# Engineering an antibody Fv against the DRBM domain of A464R

An aspartate, a charged residue set among valines on an exposed β-sheet, marked the site addressed here. The target was the DRBM domain of putative protein A464R from Paramecium bursaria Chlorella virus 1, and the binder was an antibody Fv. None of these binders was made or assayed; all structures and binding effects were computed.

Target sequence: NYKDRLLKHTRKVELPRPEFVSVFEKGGANPSFIVDVVINGQKISTGTGKSRKDAEQNASKIALHTMGV

Starting design: VH: QVQLVQSGAEVKKPGASVKVSCKASGYTFTNYAMNWVRQAPRQGLEWMGMIYVGKGVTRYAQKFKDRVTMTRDTSTSTVYMELSSLRSEDTAVYYCARIGGDEDLHALEYWGQGTLVTVSS VL: DIVMTQTPLSLSVTPGQPASISCRSSESFLIDDEDLLLYWYLHKPGQPPQLLIYLASNRASGVPDRFSGSGSGTDFTLKISRVEAEDVGVYYCMQDIRTPNTFGGGTKVEIK

Modelled complex:
Amino acid sequence: NYKDRLLKHTRKVELPRPEFVSVFEKGGANPSFIVDVVINGQKISTGTGKSRKDAEQNASKIALHTMGV
Amino acid sequence: QVQLVQSGAEVKKPGASVKVSCKASGYTFTNYAMNWVRQAPRQGLEWMGMIYVGKGVTRYAQKFKDRVTMTRDTSTSTVYMELSSLRSEDTAVYYCARIGGDEDLHALEYWGQGTLVTVSS
Amino acid sequence: DIVMTQTPLSLSVTPGQPASISCRSSESFLIDDEDLLLYWYLHKPGQPPQLLIYLASNRASGVPDRFSGSGSGTDFTLKISRVEAEDVGVYYCMQDIRTPNTFGGGTKVEIK
């Protein structure tokens, strides 16, 4: 679970808790979500998915990669 | 079709505030973030911040954080950008710009016509 | 803030000739090659900016195929295979890796 790994990592290195901020949401037959990971007021990654949960997981995966984790 | 129509040009004195509106049509207003970008005379483009219209959450460039407020009114499909404590350096054309959605992420695909704000003593 | 450096600052091009504009980032784009958050805009006098290229290499709707974008890491390029009179204006790259979004300083393209 990439979101759990990100939350654990930020606690370990004493960074503020990440926020998951919606940028685009579309429901219906072809749902689509864009979510940013924001730490200390700054976006560090963007993820997409067919649910908010999927978008958050993808954004967390990218954030971990950006952090070298 | 997507349309963003901004309020008209304004002339302000230093120290005043300006509030520029951006009325949206042709799409589901609450699904998208709206960005504000300005251009001073003979200068490049400068991103000021954005508002995620659906939840009203804002993110500002640090340069403007203490002076800018972005809001929206979902009943009129309008986004506002208010800049306070104006200086002559704030003379610029101010644009609202909507992201394109999931295919191009934060691309600024649709732009308003621009609003000239002139700050002079 | 991430600094985006564009070269050249201006180009004077004979109609029908190619043009190439470089954009260099102070930080590397660490996201997958498929999601390089790098964008190109054209700003013509009297008009709002228009999106040309999104995610480094994809043409926006209605943009002619003579425009192409490429690059990775810190170095990105916009190419116009044959410059036409309607291509005159100032071209900007933009990054969306981190807040604040930042634009390059612009490259003015003129017809010689």

Residues are numbered sequentially along each chain, and binder residues are labelled heavy or light. In the starting model, heavy N31 and A33 formed backbone hydrogen bonds with target E25 and V23. Heavy Y52, R59 and H106 converged on the aspartate, target D36, while light D96 and T99 held target K43. Each round edited the template, meaning the best design up to that point.

Round 1. Heavy K55P was combined with light I97F. The lysine lay near the like charge of target R52, and the isoleucine grazed target K43 and I44. The pair was predicted to impair binding severely, and the template stayed. No reliable complex emerged. Proline may have distorted CDR-H2, or phenylalanine may have crowded CDR-L3, but the effects could not be separated.

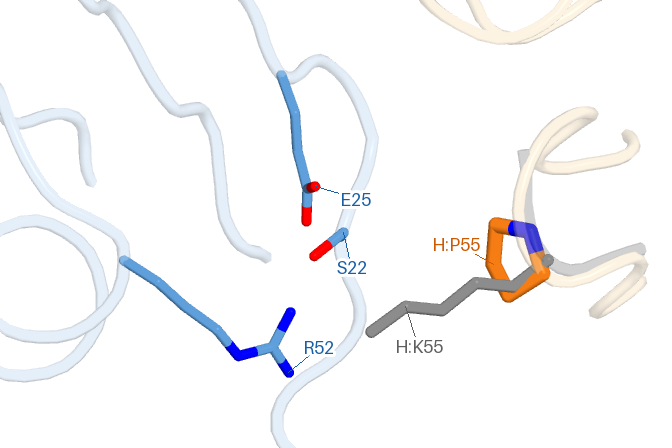
Heavy K55P overlaid on the earlier complex near target S22, E25 and R52, with the old side chain gray, the new one orange and target residues blue. Here and below, any dashes link polar atoms that lie close in one sampled model; some don't hold up in repeat predictions, and the text doesn't count them.

Round 2. Heavy A33V and Y52R changed two residues that rested against target V23. The tyrosine also touched target V21 and S22 and hydrogen-bonded to D36. The combination was predicted to be strongly deleterious and was dropped. The variant could not be placed on the target with confidence. A branched valine might have disturbed the close backbone pairing, and arginine might have been a poor substitute for a flat ring over valines.

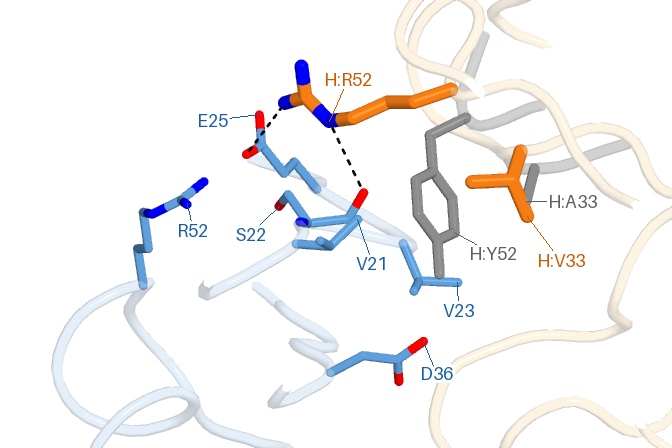
Heavy Y52R and A33V with target V21, S22, V23, E25, D36 and R52.

Round 3. The edits were heavy N31Y and light D32F. The asparagine hydrogen-bonded to the backbone of target E25, whereas the aspartate had no lasting partner. Together they were predicted to improve binding, and the variant became the template. Heavy Y31 kept the backbone pairing and lay against target F24, E25 and K26, while light F32 reached H65 on the target helix. Either ring could have helped by burying more surface.

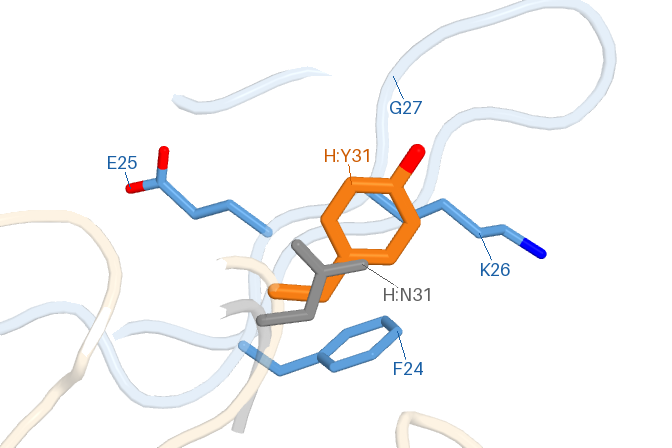
Heavy N31Y with target F24, E25, K26 and G27.

Round 4. Heavy Y31N removed the ring lying along target F24, E25 and K26, and light P100Q replaced a proline without stable target contacts. This pair was predicted to be beneficial, and both edits were carried forward. Heavy N31 regained its extra hydrogen bond to the target E25 backbone. Heavy Y52 shifted toward target V21 and D36, while heavy R59 lost its salt bridge to D36. Light Q100 made no lasting contact, so any contribution was probably indirect, perhaps through loop shape. Neither edit could be credited alone.

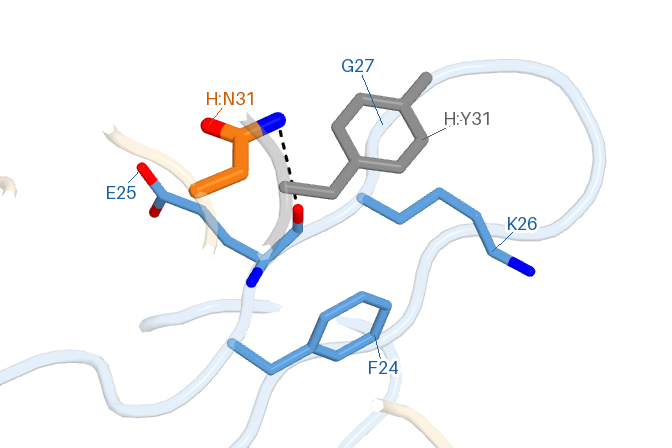
Heavy Y31N with target F24, E25, K26 and G27.

Round 5. Heavy Y52I was paired with heavy I99E. The tyrosine covered target V21, V23 and V38 and bonded to D36, and the isoleucine touched target V23 and F24. A large loss of binding was predicted, leaving the template unchanged. No dependable arrangement was found. Losing the tyrosine hydroxyl and placing a charge against nonpolar side chains were both plausible causes.

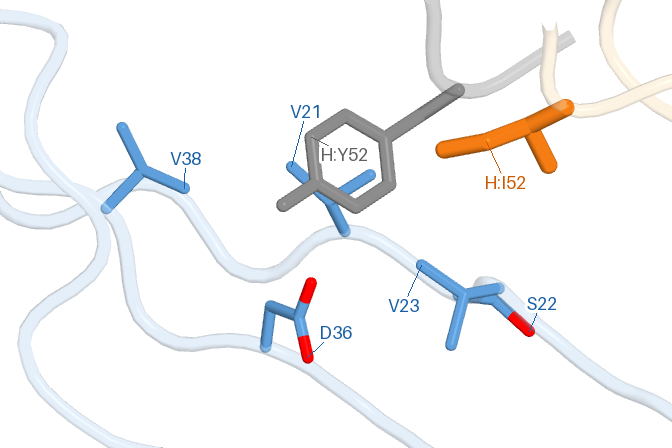
Heavy Y52I with target V21, S22, V23, D36 and V38.

Round 6. Heavy I99G, made alone, deleted the side chain that met target V23 and F24. It was predicted to be highly deleterious and was not kept. Glycine made no persistent contact, and hydrogen bonds from heavy N31 to target E25 and from heavy Y52 to target D36 were lost. The isoleucine probably both filled a hydrophobic space and steadied the surrounding loops.

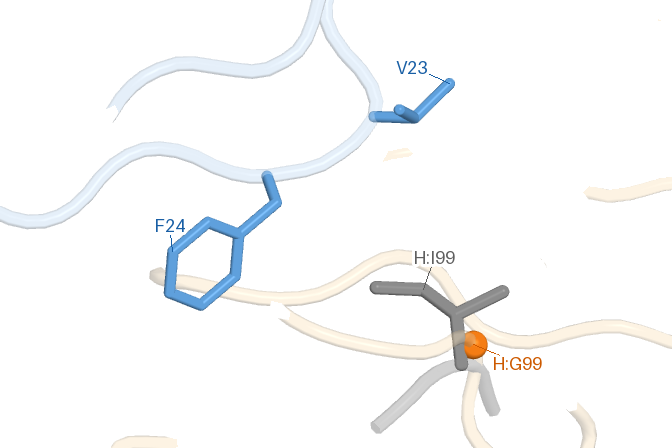
Heavy I99G with target V23 and F24.

Round 7. Heavy H106Y enlarged a CDR-H3 residue that touched target V23 and T46 and hydrogen-bonded to D36. The edit was predicted to impair binding greatly, so histidine remained. The model gave no trustworthy contacts to inspect. Tyrosine was probably too long to fit the same space and still reach the aspartate at a useful angle.

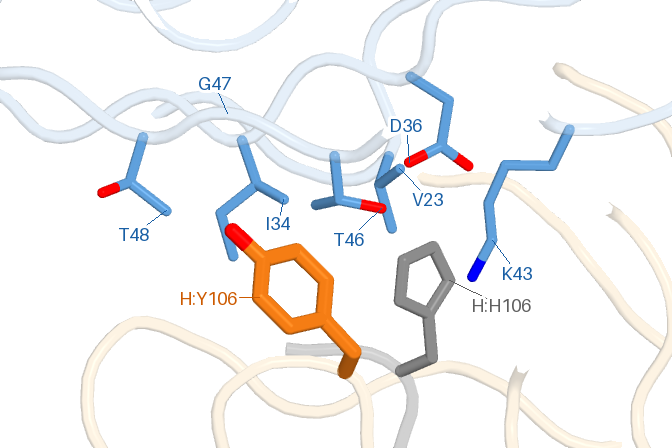
Heavy H106Y overlaid on the earlier complex, with target V23, I34, D36, K43 and T46.

Round 8. Light D35F changed a CDR-L1 aspartate that had no regular contact with the target. It was predicted to improve binding markedly and entered the template. The new ring settled against target T48. Light T99 also gained a backbone-to-backbone hydrogen bond with target K43 while losing contact with Q42. Threonine offers a methyl group for packing, so the gain likely came from replacing an idle charge with a ring able to cover it.

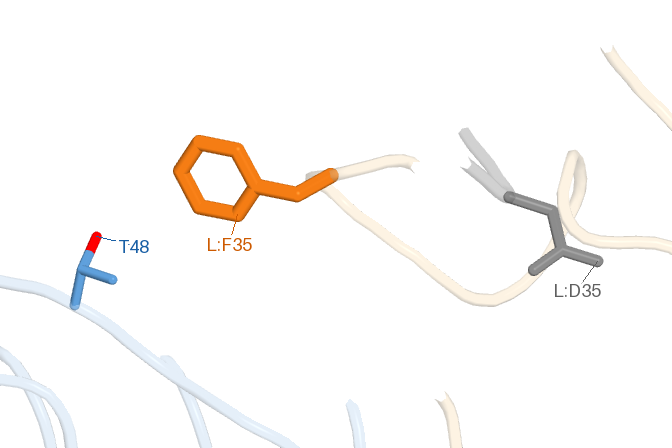
Light D35F beside target T48, with the earlier binder overlaid on the variant complex.

Round 9. Light L36T altered the adjacent residue, a leucine that did not consistently touch the target. The edit was predicted to be about neutral, and the template kept leucine. Threonine made no stable contact either, which probably explained the indifference.

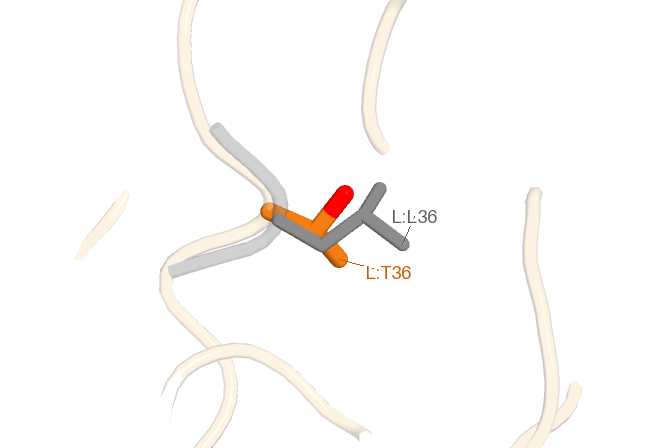
Light L36T, with no target residue near enough to be drawn.

Round 10. Heavy V57N came with light T99S. The valine leaned on target E19 and V21, and the threonine paired through its backbone with target K43. The two were predicted to be deleterious and were set aside. Light S99 preserved the backbone bond. Heavy N57 still touched target V21 and gained a hydrogen bond to E19, but heavy Y52 lost contact with target V38. An exposed hydrogen bond competes with water and may not have repaid the lost packing, although the serine could also have contributed.

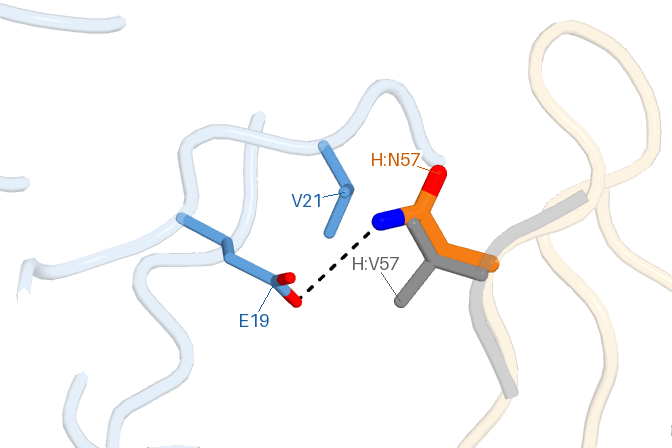
Heavy V57N with target E19 and V21.

Round 11. Heavy Y32F and D102V edited two neighbours of target F24. The aspartate also formed a salt bridge with target K26 and a hydrogen bond with target S32. Predicted binding fell sharply, and neither edit was retained. Heavy F32 still met target F24, and heavy V102 touched target F24, S32 and I34, but both polar links were gone. Their loss was the likelier cause, though the missing tyrosine hydroxyl was not examined separately.

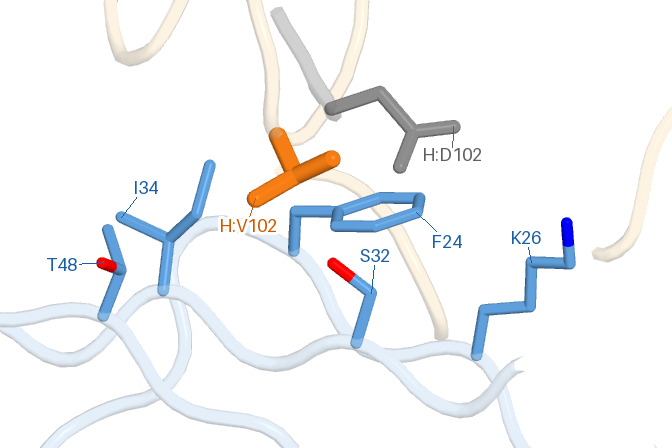
Heavy D102V with target F24, K26, S32, I34 and T48.

Round 12. Heavy Y52N replaced the ring spanning target V21, V23, D36 and V38 with a short amide. This single edit was predicted to impair binding severely, and tyrosine stayed. Asparagine made only a hydrogen bond to the backbone of target S22. It appeared too small to cover the valines or reach the aspartate.

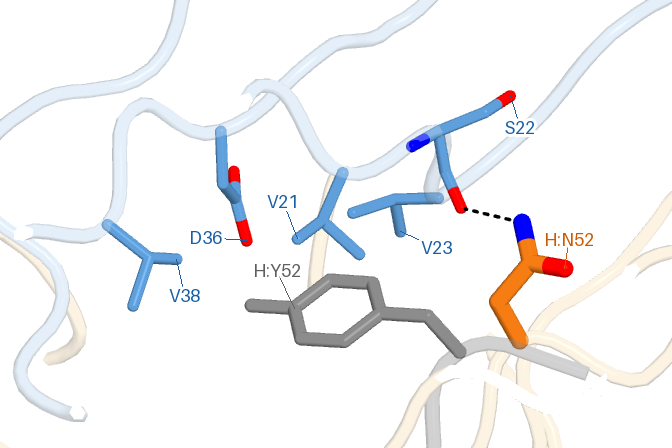
Heavy Y52N with target V21, S22, V23, D36 and V38.

Round 13. Heavy Y52H put a smaller aromatic ring where tyrosine met the same valines and target D36. The change was predicted to be strongly deleterious and was discarded. No well-defined complex resulted. Aromatic character alone seemed insufficient, suggesting that the site needed the length, broad face and hydroxyl of tyrosine in combination.

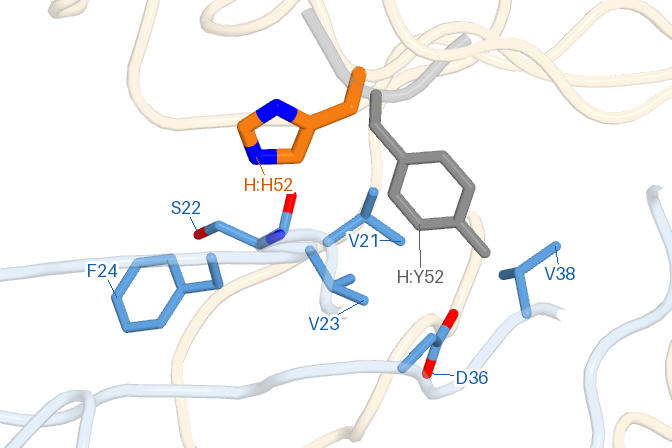
Heavy Y52H overlaid on the earlier complex, with target V21, S22, V23, F24, D36 and V38.

Round 14. Heavy G101P accompanied light F32D. The glycine only brushed target F24 and I34, and the phenylalanine rested on target H65. These edits were predicted to impair binding greatly, and the template stood. Heavy P101 remained at the fringe of target F24, while light D32 lost the helix contact. The result agreed with round 3 in suggesting a useful ring at light 32, but proline could equally have strained CDR-H3.

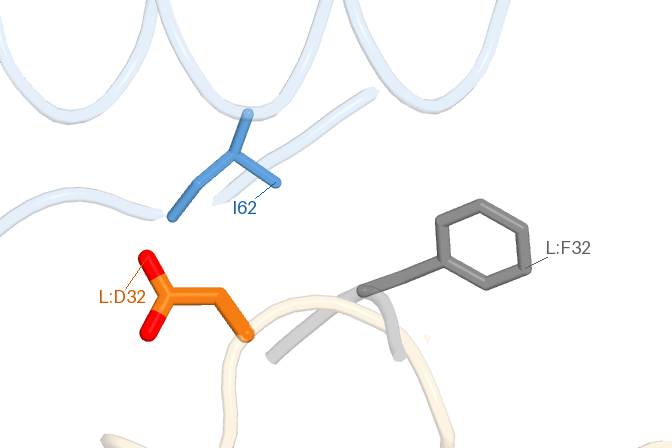
Light F32D near target I62, with the earlier binder overlaid on the variant complex.

Round 15. Heavy R59N shortened a side chain that lay against target V38 and K43. It was predicted to be highly deleterious, so arginine was retained. Asparagine made only glancing contact with target G41, Q42 and K43. Because the salt bridge to target D36 was already absent from the template, the penalty probably reflected lost reach and packing.

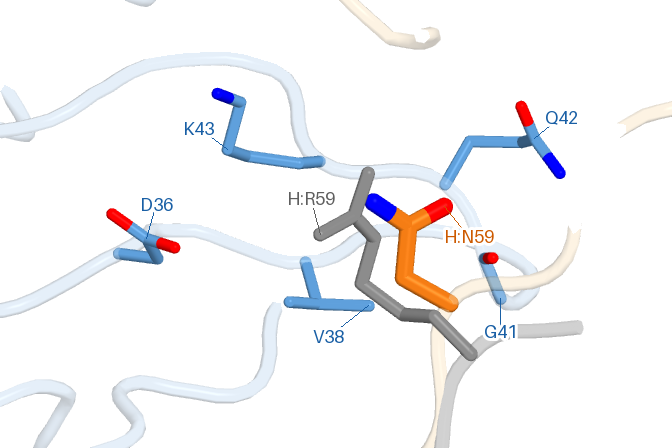
Heavy R59N with target D36, V38, G41, Q42 and K43.

The best design was the template established in round 8. It carried light D32F, D35F and P100Q, with the heavy chain back at its starting sequence. Its interface was modelled with confidence, and it was predicted to bind far better than the start.

Final design: VH: QVQLVQSGAEVKKPGASVKVSCKASGYTFTNYAMNWVRQAPRQGLEWMGMIYVGKGVTRYAQKFKDRVTMTRDTSTSTVYMELSSLRSEDTAVYYCARIGGDEDLHALEYWGQGTLVTVSS VL: DIVMTQTPLSLSVTPGQPASISCRSSESFLIFDEFLLLYWYLHKPGQPPQLLIYLASNRASGVPDRFSGSGSGTDFTLKISRVEAEDVGVYYCMQDIRTQNTFGGGTKVEIK

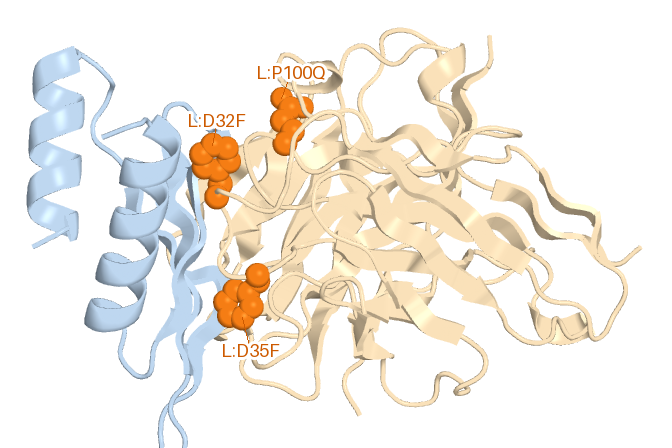
The whole final complex, with the target pale blue, the binder pale orange and side chains that differ from the start shown as orange spheres.

The predictions favored a binder that paired with the target's strand backbones and covered the sheet between them. Heavy N31 and A33 supplied backbone bonds to target E25 and V23, while light T99 did the same at target K43, supported by a salt bridge from light D96. At the centre, the preferred residues were tyrosine at heavy 52 and histidine at heavy 106, each combining packing with a hydrogen bond to target D36. Heavy 99 called for a hydrophobic side chain against target V23 and F24, and heavy 59 for a long one reaching target V38 and K43.

At the rim, the clearest predicted gain came from phenylalanine at light 35 over target T48. Paired edits gave less certain support to phenylalanine at light 32 beside target H65, aspartate at heavy 102 beside target K26 and S32, and valine at heavy 57. The predictions disfavored shrinking heavy 52, 59 or 99 and enlarging heavy 106. They also suggested caution with prolines at heavy 55 and 101 and with a charge at heavy 99, although each was tried only alongside another edit.